Reading a nanobody interface with TsaE, one step at a time

A methionine, long, flexible and greasy, sits beside a phenylalanine in a helical stretch of the target, with acidic residues on either side. The target is the tRNA threonylcarbamoyladenosine biosynthesis protein TsaE from a Thiotrichales bacterium, and the binder is a 124-residue nanobody. Every structure and binding outcome here was computed, and none was measured.

Target sequence: MQQLGATLALAIPKDKVTVIFLHGDLGAGKTTLVQGFIKALGYTGNVTSPTYNLVTEYPSLTPAVYHFDLYRLNSPEELEFMGIRDYFVSSSISLLEWPENGRGCLPVADIEITIAIQDISRVVNIKQL

Starting binder: QVQLVESGGGLVQAGDSLRLACAASGITISTYFMGWFRQAPGKEREYIARISKITGDTYYADSVKGRYTISRDNAKNTAYLQMNSLKPEDTANYYCAAQRTLGLYKDLEFIDYWGQGTQVTVSS

Predicted structure:
């Protein structure tokens, strides 16, 4: 899963806003994919899910990377009150776990990734929009 | 050392306007979500307004929408709350808040810094 994240990171354009939705059940490997993605861009710190803060910012990367986890979001309207639009106005890469919880209040994804657990393995579907 | 110092509170009549200021030191407010909360006697602290750190987009609680305007002056490192058409139910202690990272607005634990508060009293 980390290697898939790393491969994806090297393929993403660096000069625009890219929005990536990560679909999959708890434990499917979404955060592990993000770890590989962020480390491949040169980040040397710990990469953990931002479950309580909704977002972890990696502004030292070029472009900046934002890792969202919307698991705890009670309604999509909360995103408007929180000012989420700030994260989508300049060259950046956003990775959103649980994007279905923000439906109607998120930008259109450029890439949707679905991870399904099949016995001891993962099936990964990547859709570029 | 970070400080948020509110000013501009006082006693006014219903229908009056007030402008609150929050002068910050020890942080650069342009890197924070700035917000205002209030707490009436015997009630929990309530979200009022927030201004985003990059776009400057503004967000308001329904109870004050259309009457209050949050703004900031990054050069003065100061946030403002313009309060118009004040009602007796707006009587509260008003707090400035600074939050570095996006979090749920009702989870006060994500506020990094609080001001000491300024009292606004609206008589009928």
């Amino acid at each position: 899963m980390q290697q898939l994240g790393a491969t994806l990171a090297l393929a993403i354009p660096k000069d625009k806003v890219t929005v990536i939705f990560l679909h999959g059940d708890l434990g499917a490997g979404k955060t592990t994919l993000v770890q590989g993605f962020i480390k491949a861009l040169g980040y040397t710190g710990n990469v953990t899910s931002p479950t309580y803060n909704l977002v972890t910012e990696y502004p030292s990367l070029t472009p900046a990377v934002y890792h969202f986890d919307l698991y705890r979001l009670n309604s999509p309207e909360e995103l408007e009150f929180m000012g989420i639009r700030d994260y989508f106005v300049s060259s950046s890469i956003s990775l959103l776990e649980w994007p279905e919880n923000g439906r109607g209040c998120l930008p259109v994804a450029d890439i949707e990734i679905t991870i399904a657990i099949q016995d001891i393995s993962r099936v990964v579907n990547i859709k570029q929009l | 050392q970070v400080q948020l110092v509110e000013s501009g509170g006082g006693l006014v009549q219903a229908g009056d306007s007030l402008r609150l200021a929050c002068a910050a030191s020890g942080i650069t407010i342009s890197t924070y979500f700035m917000g205002w909360f209030r707490q009436a006697p015997g009630k929990e602290r309530e979200y009022i307004a927030r201004i985003s750190k990059i776009t400057g987009d503004t967000y308001y609680a329904d109870s004050v929408k259309g009457r209050y305007t949050i703004s900031r002056d990054n050069a003065k490192n100061t946030a403002y709350l313009q309060m118009n058409s004040l009602k007796p139910e707006d009587t509260a202690n008003y707090y400035c808040a600074a939050q570095r990272t996006l979090g749920l607005y009702k989870d006060l634990e994500f506020i990094d810094y609080w001001g000491q508060g300024t009292q606004v009293t609206v008589s009928s």

Numbering runs sequentially along each chain, without an antibody numbering scheme. Edits always refer to the binder, and each step was compared with the parent sequence, the best design up to that point. The starting binder could not be placed reliably on the target.

For the S52->Q/Y59->N variant, binding to the target probably deteriorated. These CDR2 edits lengthened a small side chain and replaced an aromatic ring with an amide. Neither version had a dependable pose, so contacts could not explain the loss, and neither edit could be blamed alone.

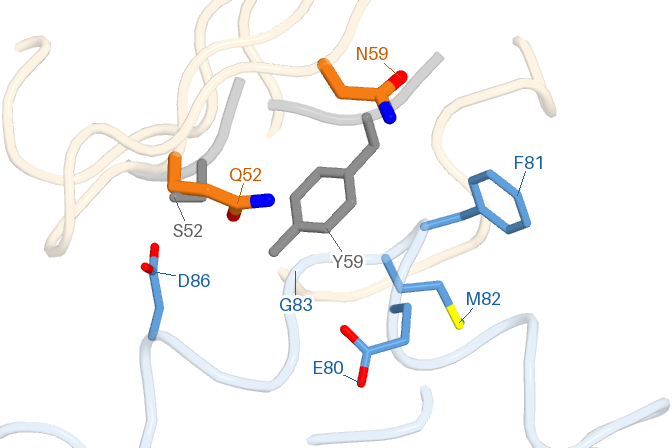
S52->Q/Y59->N near target E80, F81 and D86, with old side chains in gray, new ones in orange and target residues in blue. These views use one predicted model apiece and draw its polar contacts as dashes; only those that persist from model to model count as bonds in the text.

Applied to the parent sequence, L102->T/Y105->D was predicted to be binding-neutral. Two large CDR3 side chains became smaller and more polar, one of them acidic. The complex stayed poorly defined, and the pair was set aside.

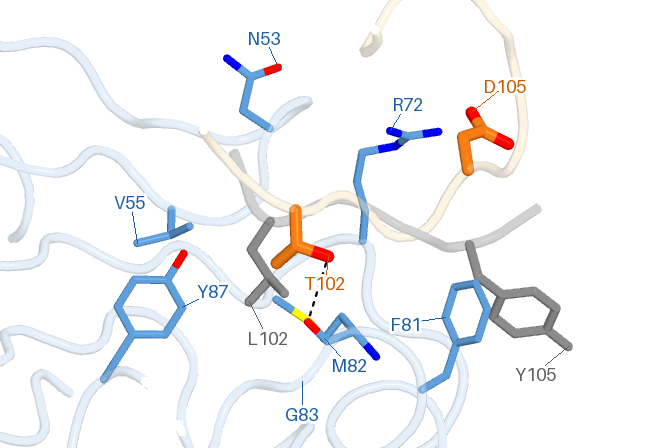
L102->T/Y105->D near target V55, F81, M82 and Y87.

Modeling suggested that, upon F33->H in CDR1, the binder lost affinity. Histidine kept a ring but added polar nitrogens. With the pose still uncertain, no particular contact accounted for the decline.

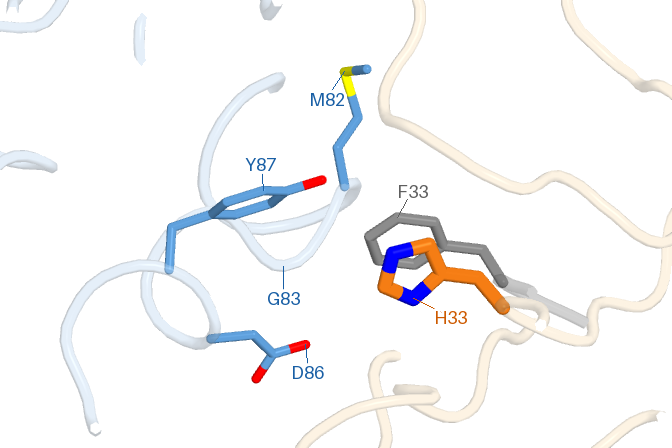
F33->H near target M82, G83, D86 and Y87.

With F33->I, the modeled association seemed to hold. Again no trustworthy pose emerged, but the contrast with histidine suggested that hydrophobic character mattered more here than a ring. F33 was retained.

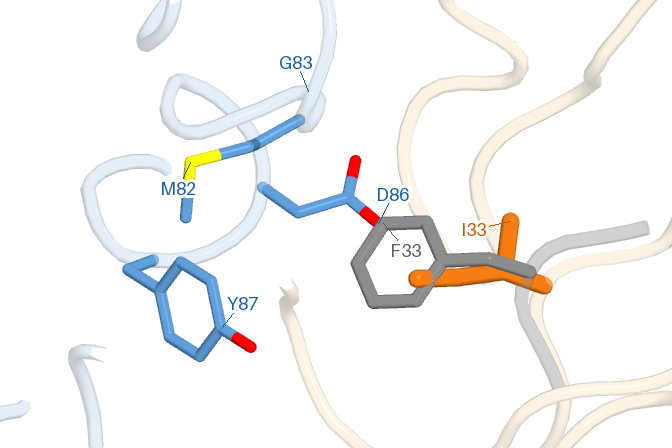
F33->I near target M82, G83, D86 and Y87.

If G103->K went ahead, the parent sequence was expected to be merely matched as a binder. The new CDR3 lysine rested against target N53, whereas the glycine had no reliable placement. That contact brought no evident advantage, and the edit was dropped.

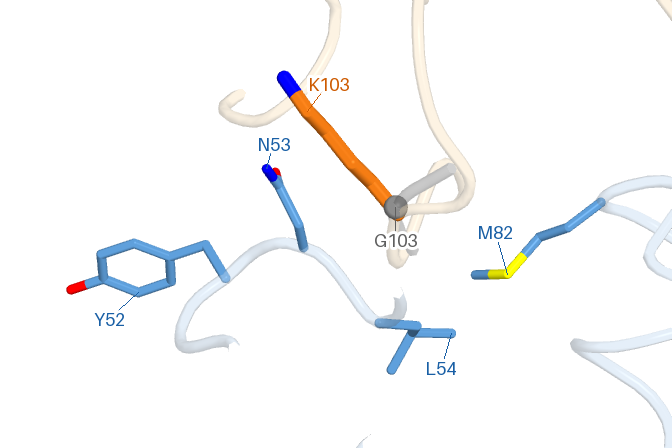
G103->K near target Y52, N53 and L54.

Y105->S probably left the binder holding the target just as tightly. The small CDR3 serine only grazed target M82. Since removing the ring cost nothing apparent, the tyrosine may have contributed little, though it stayed in the parent sequence.

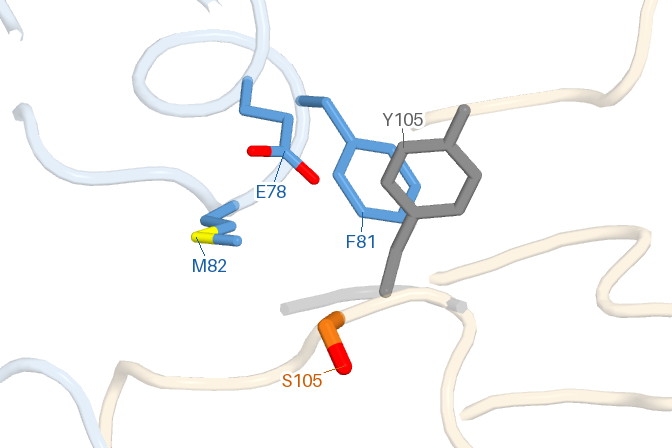
Y105->S near target E78, F81 and M82.

For the G103->Q variant, predicted binding persisted unchanged. Glutamine lay against target N53 and hydrogen-bonded to it, as two amides readily can. Like lysine, it was tolerated without reward, so the glycine remained.

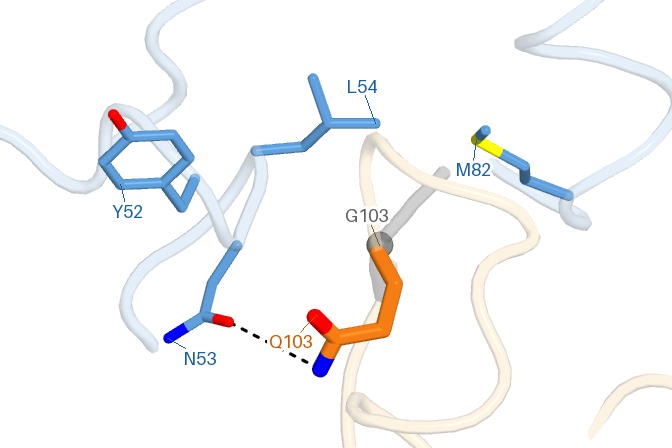
G103->Q near target Y52, N53 and L54.

Applied to the parent sequence, S52->T was binding-neutral in the model. The CDR2 threonine formed a hydrogen bond to target D86, but was not adopted. A hydroxyl must give up water to make such a bond, which may explain the lack of net gain.

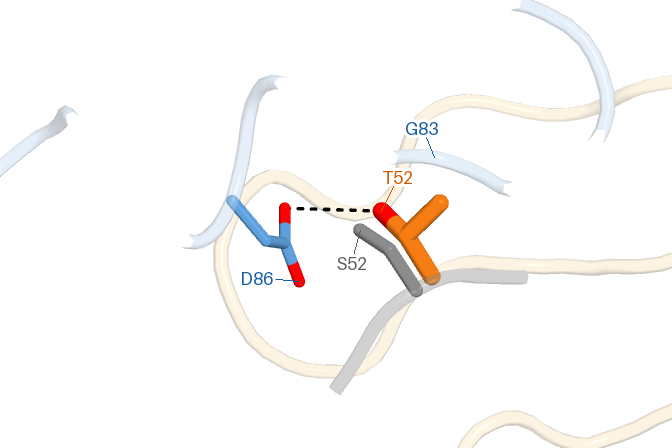
S52->T near target G83 and D86.

Modeling suggested that, upon F33->Y, the binder lost affinity. The complex was too uncertain to show why. Both polar rings had now fared worse than phenylalanine while isoleucine had matched it, implying that this CDR1 position preferred a purely nonpolar side chain.

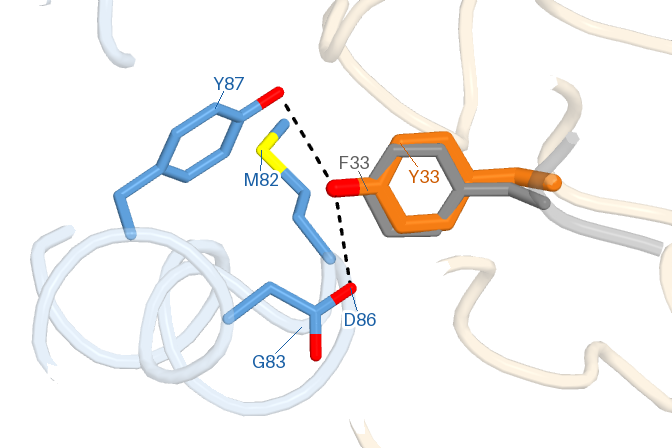
F33->Y near target M82, G83, D86 and Y87.

With K53->Q/R100->F, the predicted association seemed to deteriorate. The pair removed positive charges from CDR2 and CDR3, plausibly a drawback against an acidic patch. Without a credible pose or separate variants, that remained a guess.

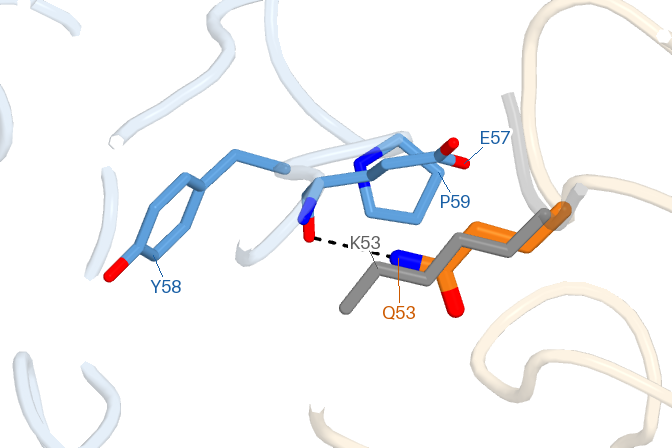
K53->Q near target E57, Y58 and P59, with the old binder overlaid on the new pose.

If F110->Y went ahead, the parent sequence would be equaled in predicted binding. The CDR3 tyrosine leaned on target Y52 and N53, and its hydroxyl bonded to the backbone of target Y52. Once more an added polar contact earned nothing, and F110 stayed.

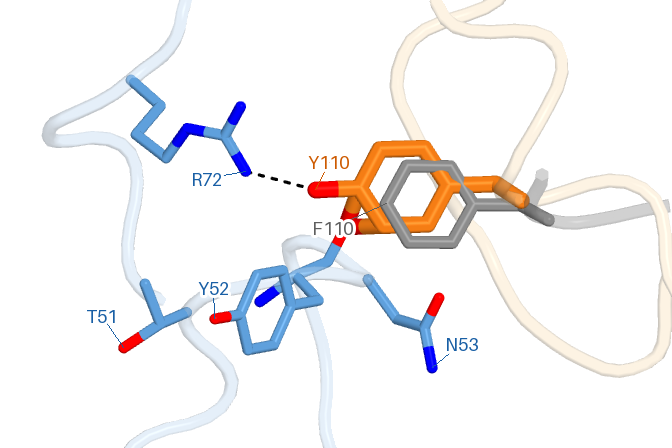
F110->Y near target T51, Y52, N53 and R72.

R50->K/D107->S probably left the binder's grip as it was. The first edit kept a positive charge in CDR2, and the second removed a negative one from CDR3. Neither residue could be located with confidence, and the starting binder remained the parent sequence.

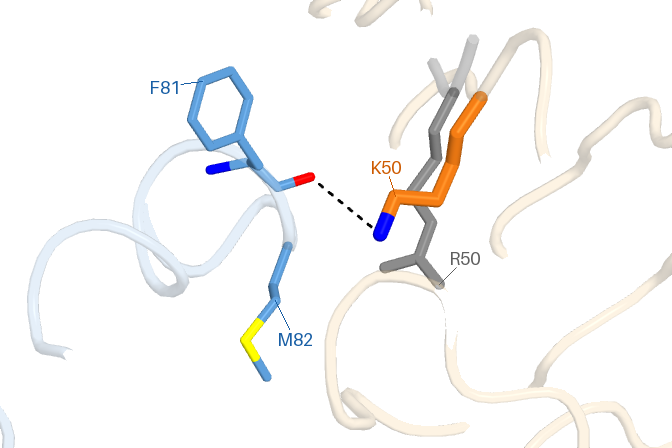
R50->K near target F81 and M82.

For the Y105->R variant, binding probably improved. Where the tyrosine had no settled position, the CDR3 arginine lay against target F81. Arginine's long stem and flat charged tip suit an aromatic neighbor, and its charge suits the nearby target glutamates. That combination may explain why it helped when serine had not. This variant became the parent sequence.

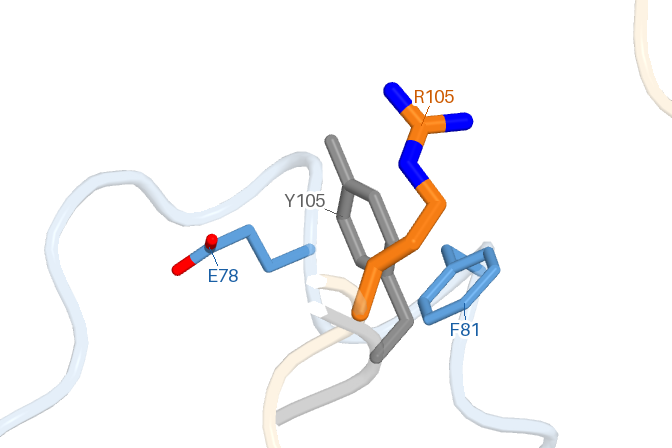
Y105->R near target E78 and F81.

Applied to that new parent sequence, I54->K/L102->I was predicted to favor binding. In CDR2, binder K54 preserved the isoleucine's packing and backbone hydrogen bond with target D86, while reaching out to hydrogen-bond with target Y66 and S90. In CDR3, I102 kept the leucine's contacts with target V55, M82 and Y87 and added I84, suggesting that its branched shape fitted this hydrophobic patch well.

Elsewhere, binder F33 came to rest on target D86, and binder T101 on target E57. Either edit could have driven the gain, and both were carried forward.

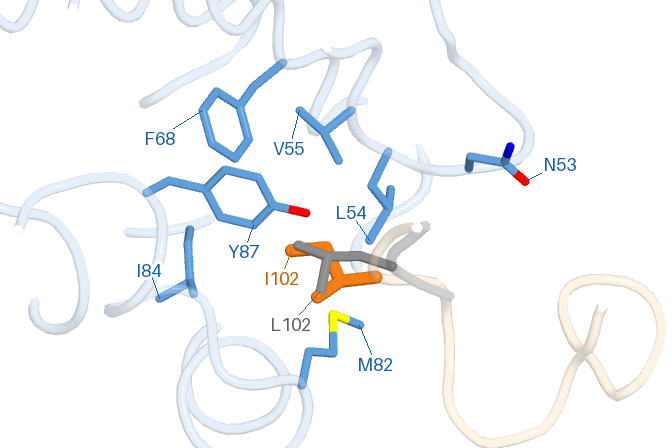
L102->I near target V55, M82, I84 and Y87.

Modeling suggested that, upon T55->F/K106->S, the binder lost a great deal of affinity. The pose ceased to be reliable. Binder T55 in CDR2 had hydrogen-bonded to target D86 through both backbone and side chain, and nestled against D86 and V89. K106 in CDR3 had only brushed target N74. Trading a compact hydroxyl for a bulky ring beside a carboxylate was therefore the likelier cause, although it was never tested alone. Both edits were discarded.

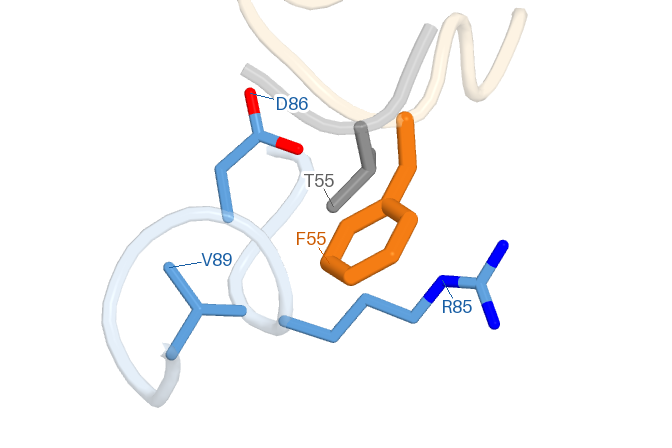
T55->F near target R85, D86 and V89.

With Y59->R, the modeled association seemed to improve. The CDR2 tyrosine had packed against target F81, and arginine kept that contact while adding a salt bridge to target E80. It also approached the positive charge of target R85, and the salt bridge between binder D57 and that residue disappeared.

Other contacts shifted too. Binder Y47, in the framework, met target M82 as binder L104 left it. Binder I102 reached target L54, and binder R105 made a backbone hydrogen bond to target E78. The gains apparently outweighed the costs, and R59 joined the parent sequence.

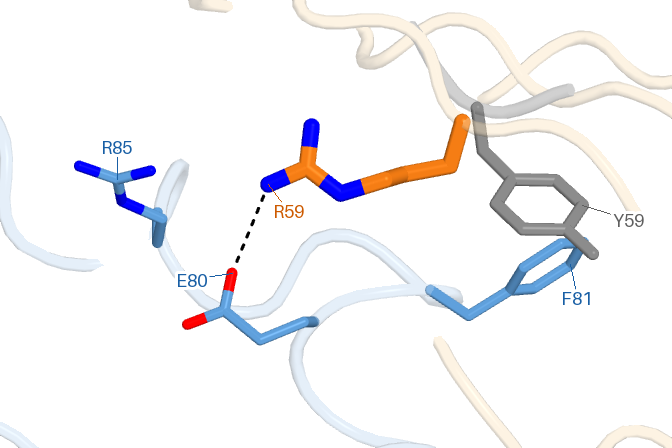
Y59->R near target E80, F81 and R85.

If S52->A/Q99->H went ahead, the parent sequence was predicted to be outperformed. In CDR2, serine had skimmed target G83 and D86, and alanine skimmed only D86. In CDR3, histidine made the same faint contact with target M82 as glutamine had. These contacts did little to explain the gain, though binder R50 newly packed against target F81, hinting at a subtle reseating. Both edits were kept, with the credit unresolved.

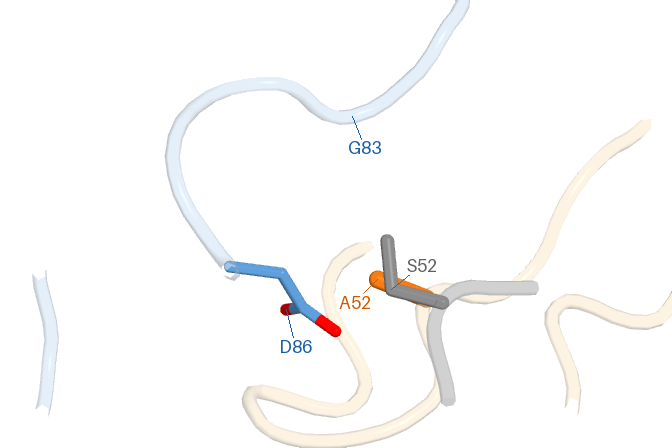
S52->A near target G83 and D86.

That variant was the best design overall, carrying S52->A/I54->K/Y59->R/Q99->H/L102->I/Y105->R. It was predicted to bind far better than the starting binder, and its interface was modeled with confidence.

Final binder: QVQLVESGGGLVQAGDSLRLACAASGITISTYFMGWFRQAPGKEREYIARIAKKTGDTRYADSVKGRYTISRDNAKNTAYLQMNSLKPEDTANYYCAAHRTIGLRKDLEFIDYWGQGTQVTVSS

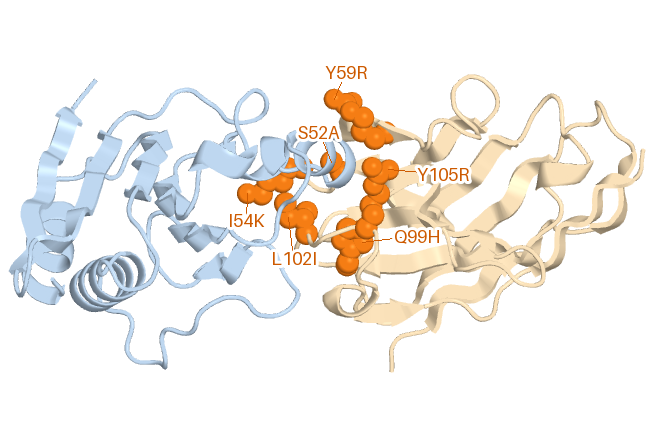
The whole final complex, with the target in pale blue, the binder in pale orange and side chains that differ from the start as orange spheres.

Taken together, the predictions favored a hydrophobic center surrounded by complementary charges. Binder I102 covered target L54, M82, I84 and Y87 and paired its backbone with that of target L54. Binder L104 lay on target L54, R72 and L73, binder Y47 and F110 on target M82, and binder F33 on target G83 and D86. Nonpolar or aromatic side chains suited these positions.

Around target F81, the predictions favored arginines that could both pack and pair. In the final model, binder R59 and R105 touched that ring while forming salt bridges with target E80 and E78, respectively, and binder R50 hydrogen-bonded to the neighboring target backbone. Target D86 was held by the backbone of binder K53, K54 and T55 and by the threonine's hydroxyl. Further salt bridges joined binder K53 to target E57 and binder D107 to target R72.

The predictions argued against polar rings at binder position 33 and, less certainly because those edits came in pairs, against bulk at 55, amides at 52 and 59, and removing the positive charges at 53 and 100. Extra hydrogen bonds from 52, 103 or 110 offered no computed advantage on the starting binder. What the models favored was a snug nonpolar fit, a compact hydroxyl beside target D86, and long basic side chains facing the target's glutamates.